Q: The target is the BRCT domain of DNA ligase from Mycoplasma capricolum subsp. capricolum: NSDSIIANKTFVITGTLTRPREEFKTLIENNAGKISGSISKQTDYLLAGNNVGSKLEKAKKLGVIIIDEQQFFDLLKSEKG

The starting binder is a 124-residue nanobody: QVQLQQSGGGLVQAGGSLRLSCAASGRFLSRADMGWFRQAPGKEREFVGGIWIILNRITYADSVRGRFTISRDDAKATVYLQMNSLKPEDTAVYYCATSYILHYELAEEYFDIWGQGTQVTVSS

Here is the predicted structure of the unmutated complex.
Amino acid sequence: NSDSIIANKTFVITGTLTRPREEFKTLIENNAGKISGSISKQTDYLLAGNNVGSKLEKAKKLGVIIIDEQQFFDLLKSEKG
Amino acid sequence: QVQLQQSGGGLVQAGGSLRLSCAASGRFLSRADMGWFRQAPGKEREFVGGIWIILNRITYADSVRGRFTISRDDAKATVYLQMNSLKPEDTAVYYCATSYILHYELAEEYFDIWGQGTQVTVSS
């Protein structure tokens, strides 16, 4: 859905989520978002589950917004205003 | 590390206007919640208005609704507070704030990155 707030946003998924990562990847891609395997300055969101390791500190250093699973679903419901 | 740089402010007569700016490096502000707060002498810091990414909304405190407008310029990585119809009661130090985490509520304890503050003085 290209009207989603996450359209054209790049996500990195880290840690343990309550659902398979493939479900999150599909949801992101269906809303015109992108997935990357590694955090960079081009990353918009770090979708963080449990046991995230060092990626939280890297996200803060690079200015990447950290979201949890509930926040991700709430972003999916939002549309560009 | 993300830092906020504020500019604008100054002295203005009642009824006048000012625009405050809050800039951050990179594309951070295009994806982040932003809040404007103010603190008058002898008073607690209070919320003025903010941008909520999850709610996709801009909200205002009742005391400034209709007079203040928040906008964002993603190309300049800057958020603005346009203050119109200023009153002496608007005299305060104004702060912009943001967070690495998105939030659902408008409370200052949820923001962990703060600008340095900008004085606004409204004379009668």

Where do they meet?

A: The target site has hydrophobic strand residues, Y45, I65, I66 and I67, beside a helix carrying Q71, D74 and L75, with K9, D44 and K60 adding charges. The binder reaches it with all three CDR loops. Numbering is sequential along each chain, with no antibody scheme. None of these binders has been made or tested, so structures and outcomes alike are predictions.

Q: True or false: F28→T/N56→Q would cost the binder some of its binding.

A: True, the predicted loss is large. In CDR1, F28 rests against target G63 and I65, while N56 in CDR2 hydrogen-bonds to the backbone of target E79. The mutant has no reliable modelled position on the target. Losing the aromatic ring or lengthening the amide side chain could be responsible.

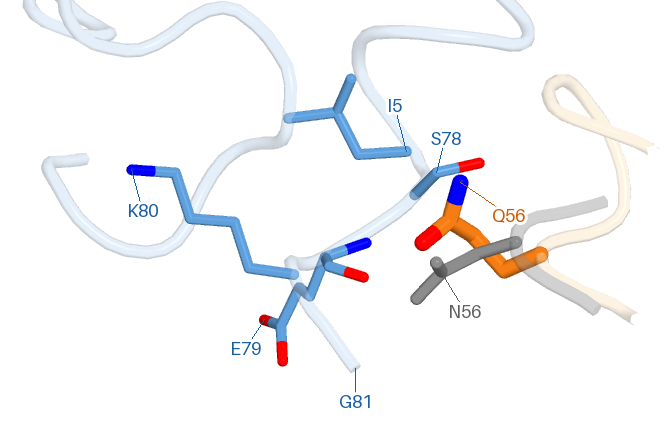
N56→Q is shown with the old side chain gray, the new one orange, and target residues including S78, E79 and K80 blue. Each close-up shows one of several predicted models, with close polar atoms joined by dashes; the text counts only contacts that most of the models share.

Q: Determine whether binding rises after R31→V.

A: Yes, it is predicted to rise. R31 in CDR1 lies against target K9 and Y45, forms a salt bridge with D44 and hydrogen-bonds to the backbone of T43 and G63. Valine gives up those polar bonds, keeps K9 and Y45, and reaches target I65, as binder A32 now does too. A compact hydrophobic group seems to suit this patch. This becomes the best design so far.

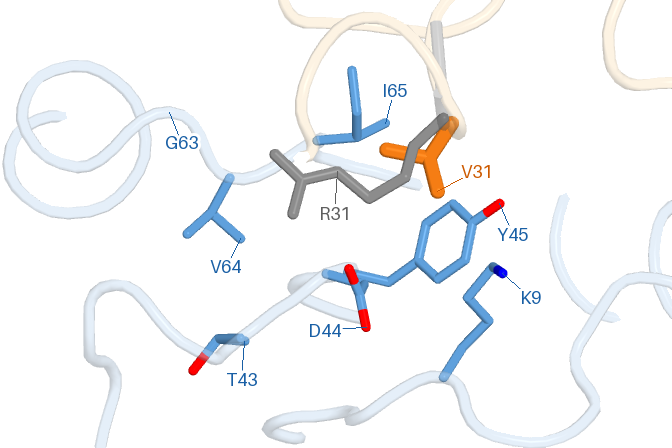
R31→V is shown with target K9, D44, Y45 and I65.

Q: Does I54→T/Y100→Q improve complementarity at the interface?

A: No, modelled binding worsens sharply. I54 in CDR2 contacts target Q71, D74 and L75. Y100 in CDR3 lies along target K60, hydrogen-bonds to its backbone, and pairs backbone to backbone with target I66. Both replacements offer less nonpolar surface, which may be why no convincing complex emerges, but their effects cannot be separated.

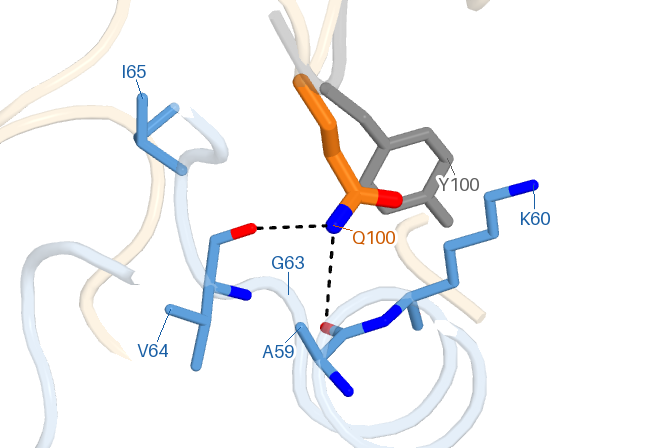
Y100→Q is shown near target K60, G63 and I65.

Q: Would ordering R27→H/I101→V give me a better binder than I have now?

A: No, a far worse one is expected. R27 in CDR1 makes a salt bridge with target D44, and I101 in CDR3 touches target I66. Histidine is shorter and mostly uncharged, and valine has less reach, so either contact could suffer. The mutant's placement is too uncertain to tell.

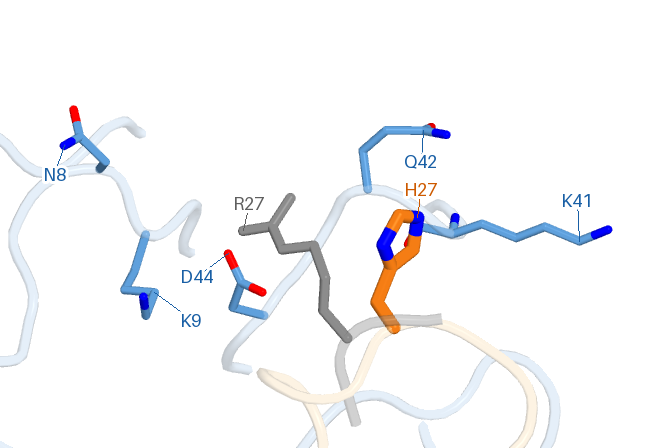
R27→H is laid onto the earlier design's pose, near target K41, Q42 and D44.

Q: Rate Y100→E as a modification to binding.

A: Very harmful, according to the prediction, which finds no dependable binding arrangement. Glutamate might seem a natural partner for target K60, but the tyrosine packs against that lysine and bonds to its backbone. A negative charge apparently cannot replace the ring and its hydroxyl.

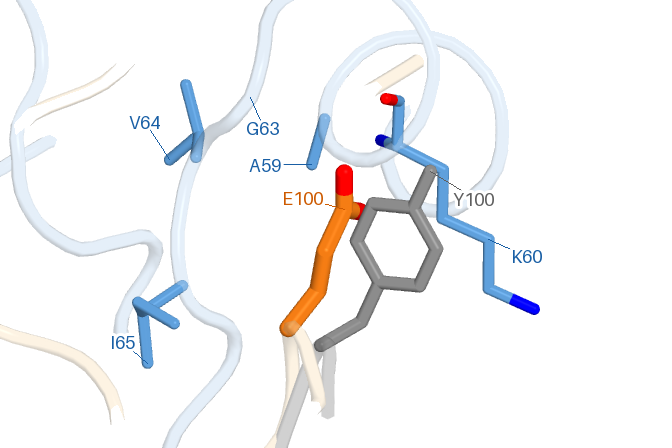
Y100→E is overlaid on the earlier design's pose, beside target A59, K60 and G63.

Q: True or false: V31→Y would weaken binding.

A: True, computed binding falls steeply. Tyrosine keeps contact with target K9 and Y45 and adds a hydrogen bond to D44, but loses I65. Like arginine, it engages D44 and misses I65, suggesting that a close hydrophobic fit matters more here than a polar bond.

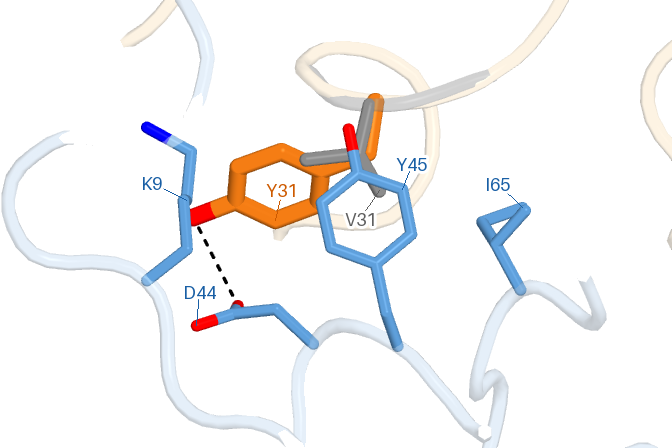
V31→Y is shown among target K9, D44, Y45 and I65.

Q: Determine whether binding rises after A32→P/I54→V.

A: No, it is predicted to fall a long way. Binder A32 sits on target I65, and I54 on the target helix, whereas the mutant cannot be placed with confidence. Proline may distort CDR1, and valine may cover the helix less well, but neither is isolated here.

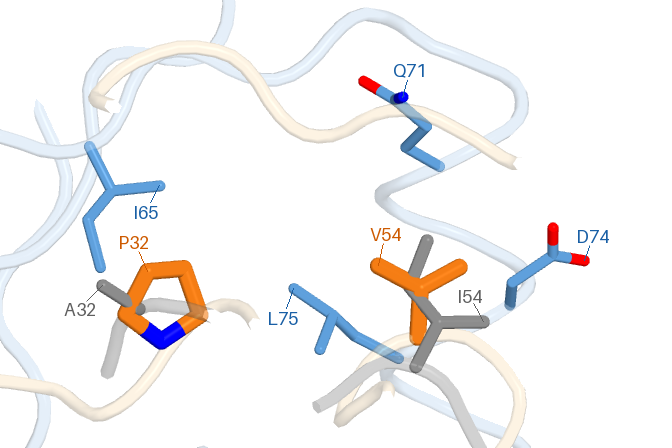
A32→P and I54→V are shown with target I65, Q71, D74 and L75.

Q: Does I101→T/A107→G improve the fit to the target?

A: Yes, modelled binding improves. Where I101 simply leans on target I66, threonine hydrogen-bonds to that residue's backbone and to target Q71. Binder Q1 gains a backbone hydrogen bond with target K61, while binder Y104 loses contact with Q71. Position 107 has no lasting target contact before or after. The new hydroxyl is a plausible cause, though glycine could help by altering CDR3's flexibility. Both substitutions join R31→V in the best design so far.

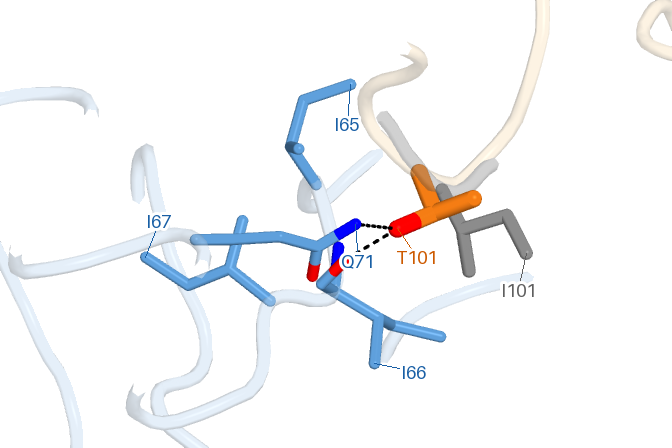
I101→T is shown beside target I65, I66, I67 and Q71.

Q: Would ordering L102→N get me a better binder?

A: No, a much worse one is predicted, with no trustworthy bound structure. L102 in CDR3 nestles among target I65, I67 and L75, and its backbone hydrogen-bonds to Q71. Asparagine is similar in size but polar, probably a poor match for that hydrophobic cluster.

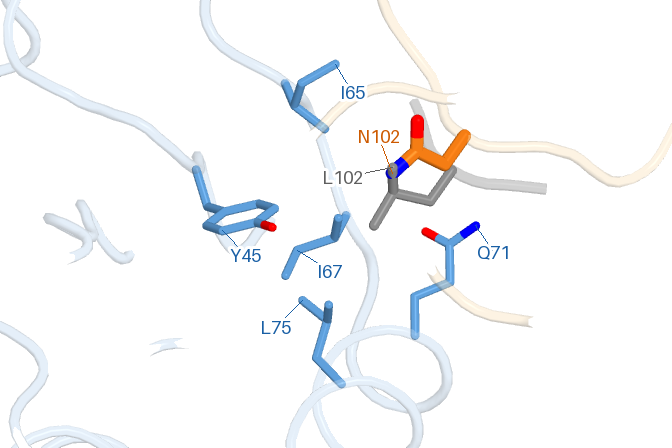
L102→N is shown with target I65, I67, Q71 and L75.

Q: How would you rate R27→V for binding?

A: Harmful, most likely, going by the model. The salt bridge to target D44 gives way to a contact with target G63. Binder F28 also comes off target G63 and I65, and binder Q1 loses its bond to target K61. The arginine may help hold this whole edge in place.

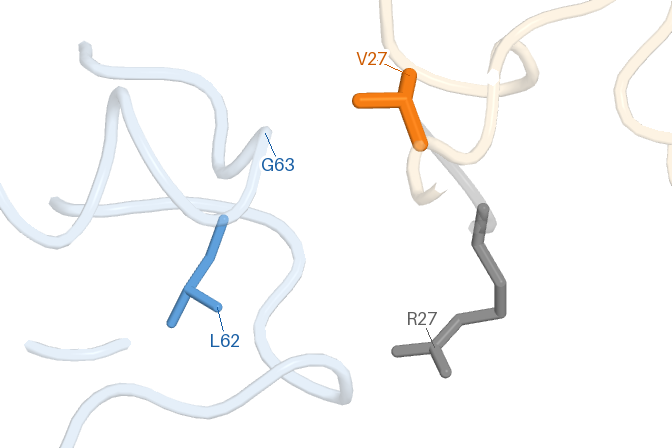
R27→V is shown near target L62 and G63, with the old binder laid onto the new pose.

Q: True or false: R27→V/L55→Y would cost some binding.

A: True, and the expected loss is severe. Valine again removes the charge that pairs with target D44, while L55 in CDR2 only grazes target S78 to begin with. With no reliable structure for this mutant, the contacts do not explain why it fares worse than R27→V alone.

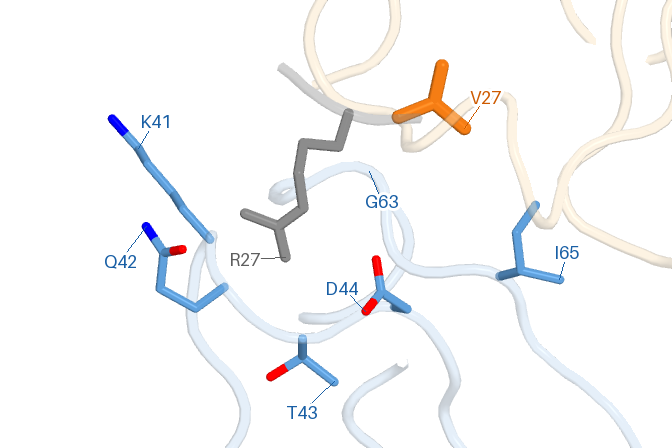
R27→V is superimposed on the earlier design's pose, near target Q42, D44 and G63.

Q: Determine whether binding rises with L55→Y alone.

A: No, predicted binding stays about flat. Tyrosine brushes target S78 as lightly as leucine does, and binder Y104 regains contact with target Q71 to no clear benefit. Position 55 looks peripheral, at least while R27 is present, and the leucine stays.

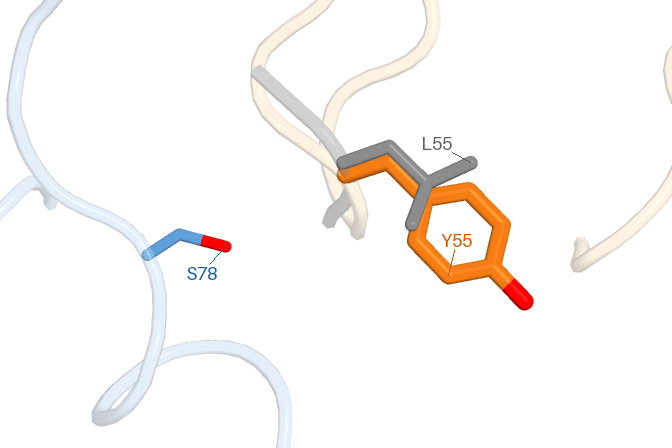
L55→Y is shown next to target S78.

Q: Does Y104→P make the interface more complementary?

A: No, computed binding worsens. Y104 in CDR3 both presses against target D74 and hydrogen-bonds to it, whereas proline makes no consistent target contact. It lacks tyrosine's reach and hydroxyl, and may also constrain the loop.

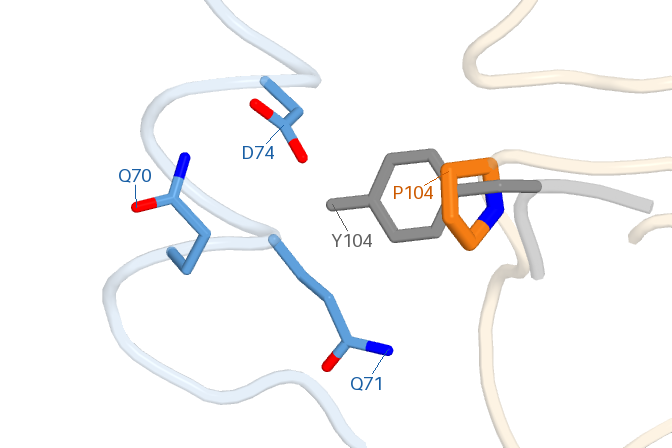
Y104→P is shown with target Q70, Q71 and D74.

Q: Would I get a better binder by ordering N56→L?

A: No, a roughly equivalent one is expected. In the best design so far, N56 touches target I5. Leucine keeps that contact and adds target S78 and E79, but nonpolar contact with these polar loop residues seems to be worth little. The asparagine is kept.

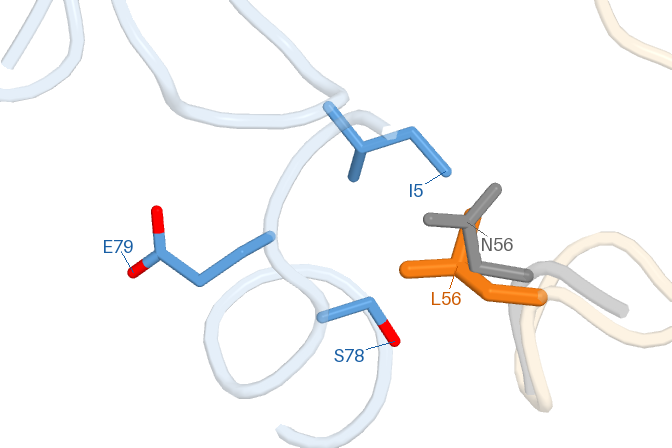
N56→L is shown near target I5, S78 and E79.

Q: Rate the effect of T101→V on binding.

A: Strongly harmful, the prediction says. The hydrogen bonds to target Q71 and the I66 backbone vanish, and valine only skims those residues. Binder Y104 also loses its packing against target D74, though binder V2 picks up target G63. Valine is nearly threonine's shape, with a methyl replacing the hydroxyl, so the hydroxyl is probably what counts.

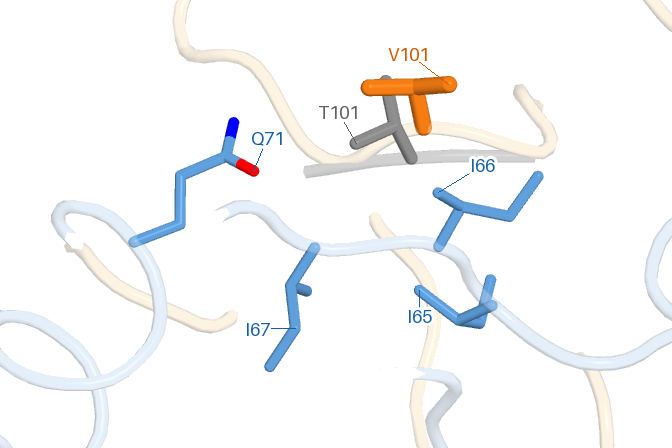
T101→V is shown beside target I65, I66, I67 and Q71.

Q: True or false: V31→I would give up some binding.

A: False; modelled binding is retained at about the same level. Valine at this stage contacts target K9, D44, Y45 and I65, and isoleucine does likewise. The patch appears to accept either branched aliphatic side chain. Valine remains in place.

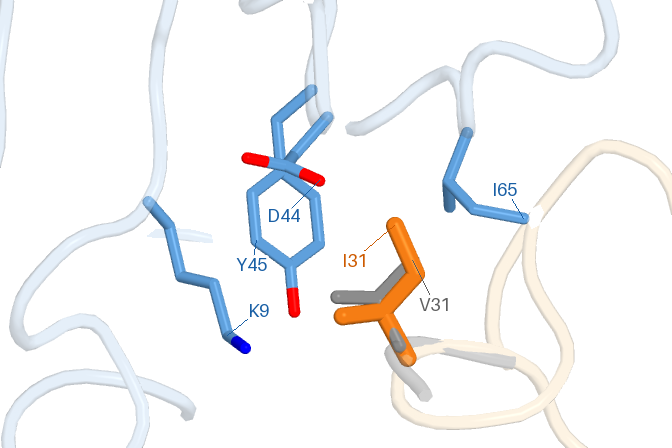
V31→I is shown among target K9, D44, Y45 and I65.

Q: Determine whether binding rises after T101→V/Y104→K.

A: No, it drops heavily in the prediction. Lysine forms a salt bridge with target D74, and binder Y100 gains a bond to the backbone of target K60. However, position 101 loses its hydrogen bonds, and binder V31 slips off target D44. Since T101→V alone does comparable damage, the lysine evidently fails to rescue it, but its own effect is unclear.

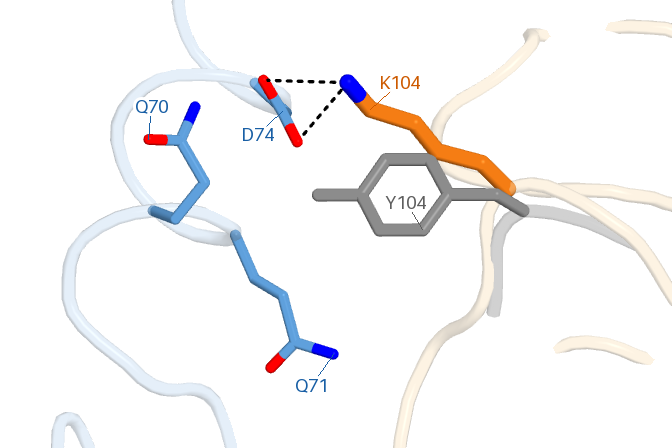
Y104→K is shown with target Q70, Q71 and D74.

Q: Does W52→N improve complementarity with the target?

A: Predicted binding does improve, though the contacts do not explain it. Neither tryptophan nor asparagine at this CDR2 position touches the target consistently. An indirect effect on loop shape is possible, but that is conjecture. The substitution is carried into the best design so far.

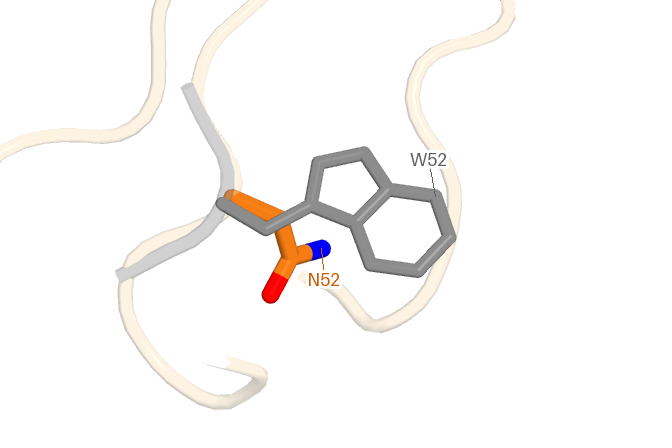
W52→N is shown with no target residue close enough to be drawn.

Q: Would ordering Y100→E on this background give me a better binder?

A: No, it is again predicted to be far worse, with no credible bound arrangement. Y100 here lies against target K60 and pairs with the backbone of target I66. Its hydrogen bond to K60 is absent in this design, which points to ring packing as what glutamate fails to supply.

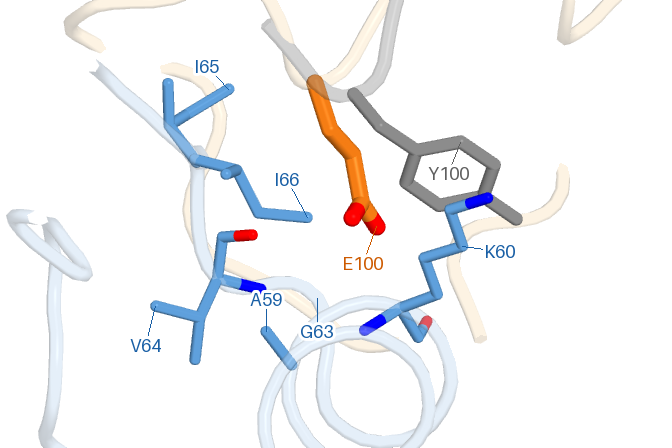
Y100→E is laid onto the earlier design's pose, near target K60, I65 and I66.

Q: Which design comes out best overall?

A: The one carrying R31→V/W52→N/I101→T/A107→G, which has a confidently modelled interface and is predicted to bind far better than the start. Its sequence is: QVQLQQSGGGLVQAGGSLRLSCAASGRFLSVADMGWFRQAPGKEREFVGGINIILNRITYADSVRGRFTISRDDAKATVYLQMNSLKPEDTAVYYCATSYTLHYELGEEYFDIWGQGTQVTVSS

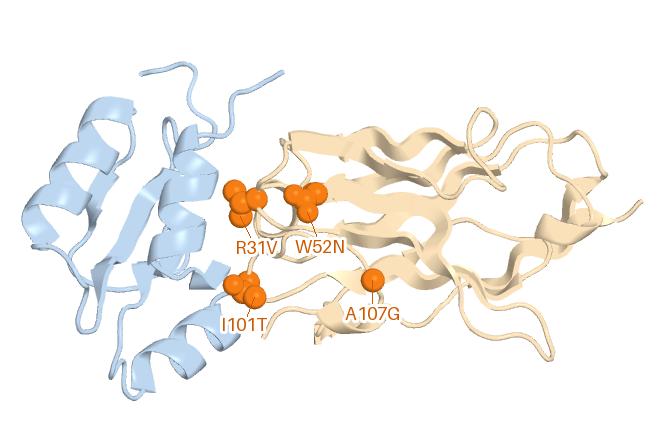
The whole final complex is shown with the target pale blue, the binder pale orange, and side chains that differ from the start as orange spheres.

Q: What does this target want from a binder?

A: The predictions favor a CDR3 that combines packing with well-placed hydrogen bonds: an aromatic ring at 100 against target K60, threonine at 101 for target Q71 and the I66 backbone, leucine at 102 among target I65, I67 and L75, and tyrosine at 104 reaching target D74.

In CDR1, they favor arginine at 27 for target D44, and valine or isoleucine at 31 for target Y45 and I65. Binder F28, A32 and I54 add hydrophobic contact, although they are changed only in double mutants. Asparagine is preferred to tryptophan at 52, while 55 and 56 each tolerate the single substitution tried.

The predictions argue against glutamate at 100, valine at 101, asparagine at 102, proline at 104, valine at 27, and large polar side chains at 31. An added polar bond appears to be a poor trade when it costs hydrophobic contact with target I65.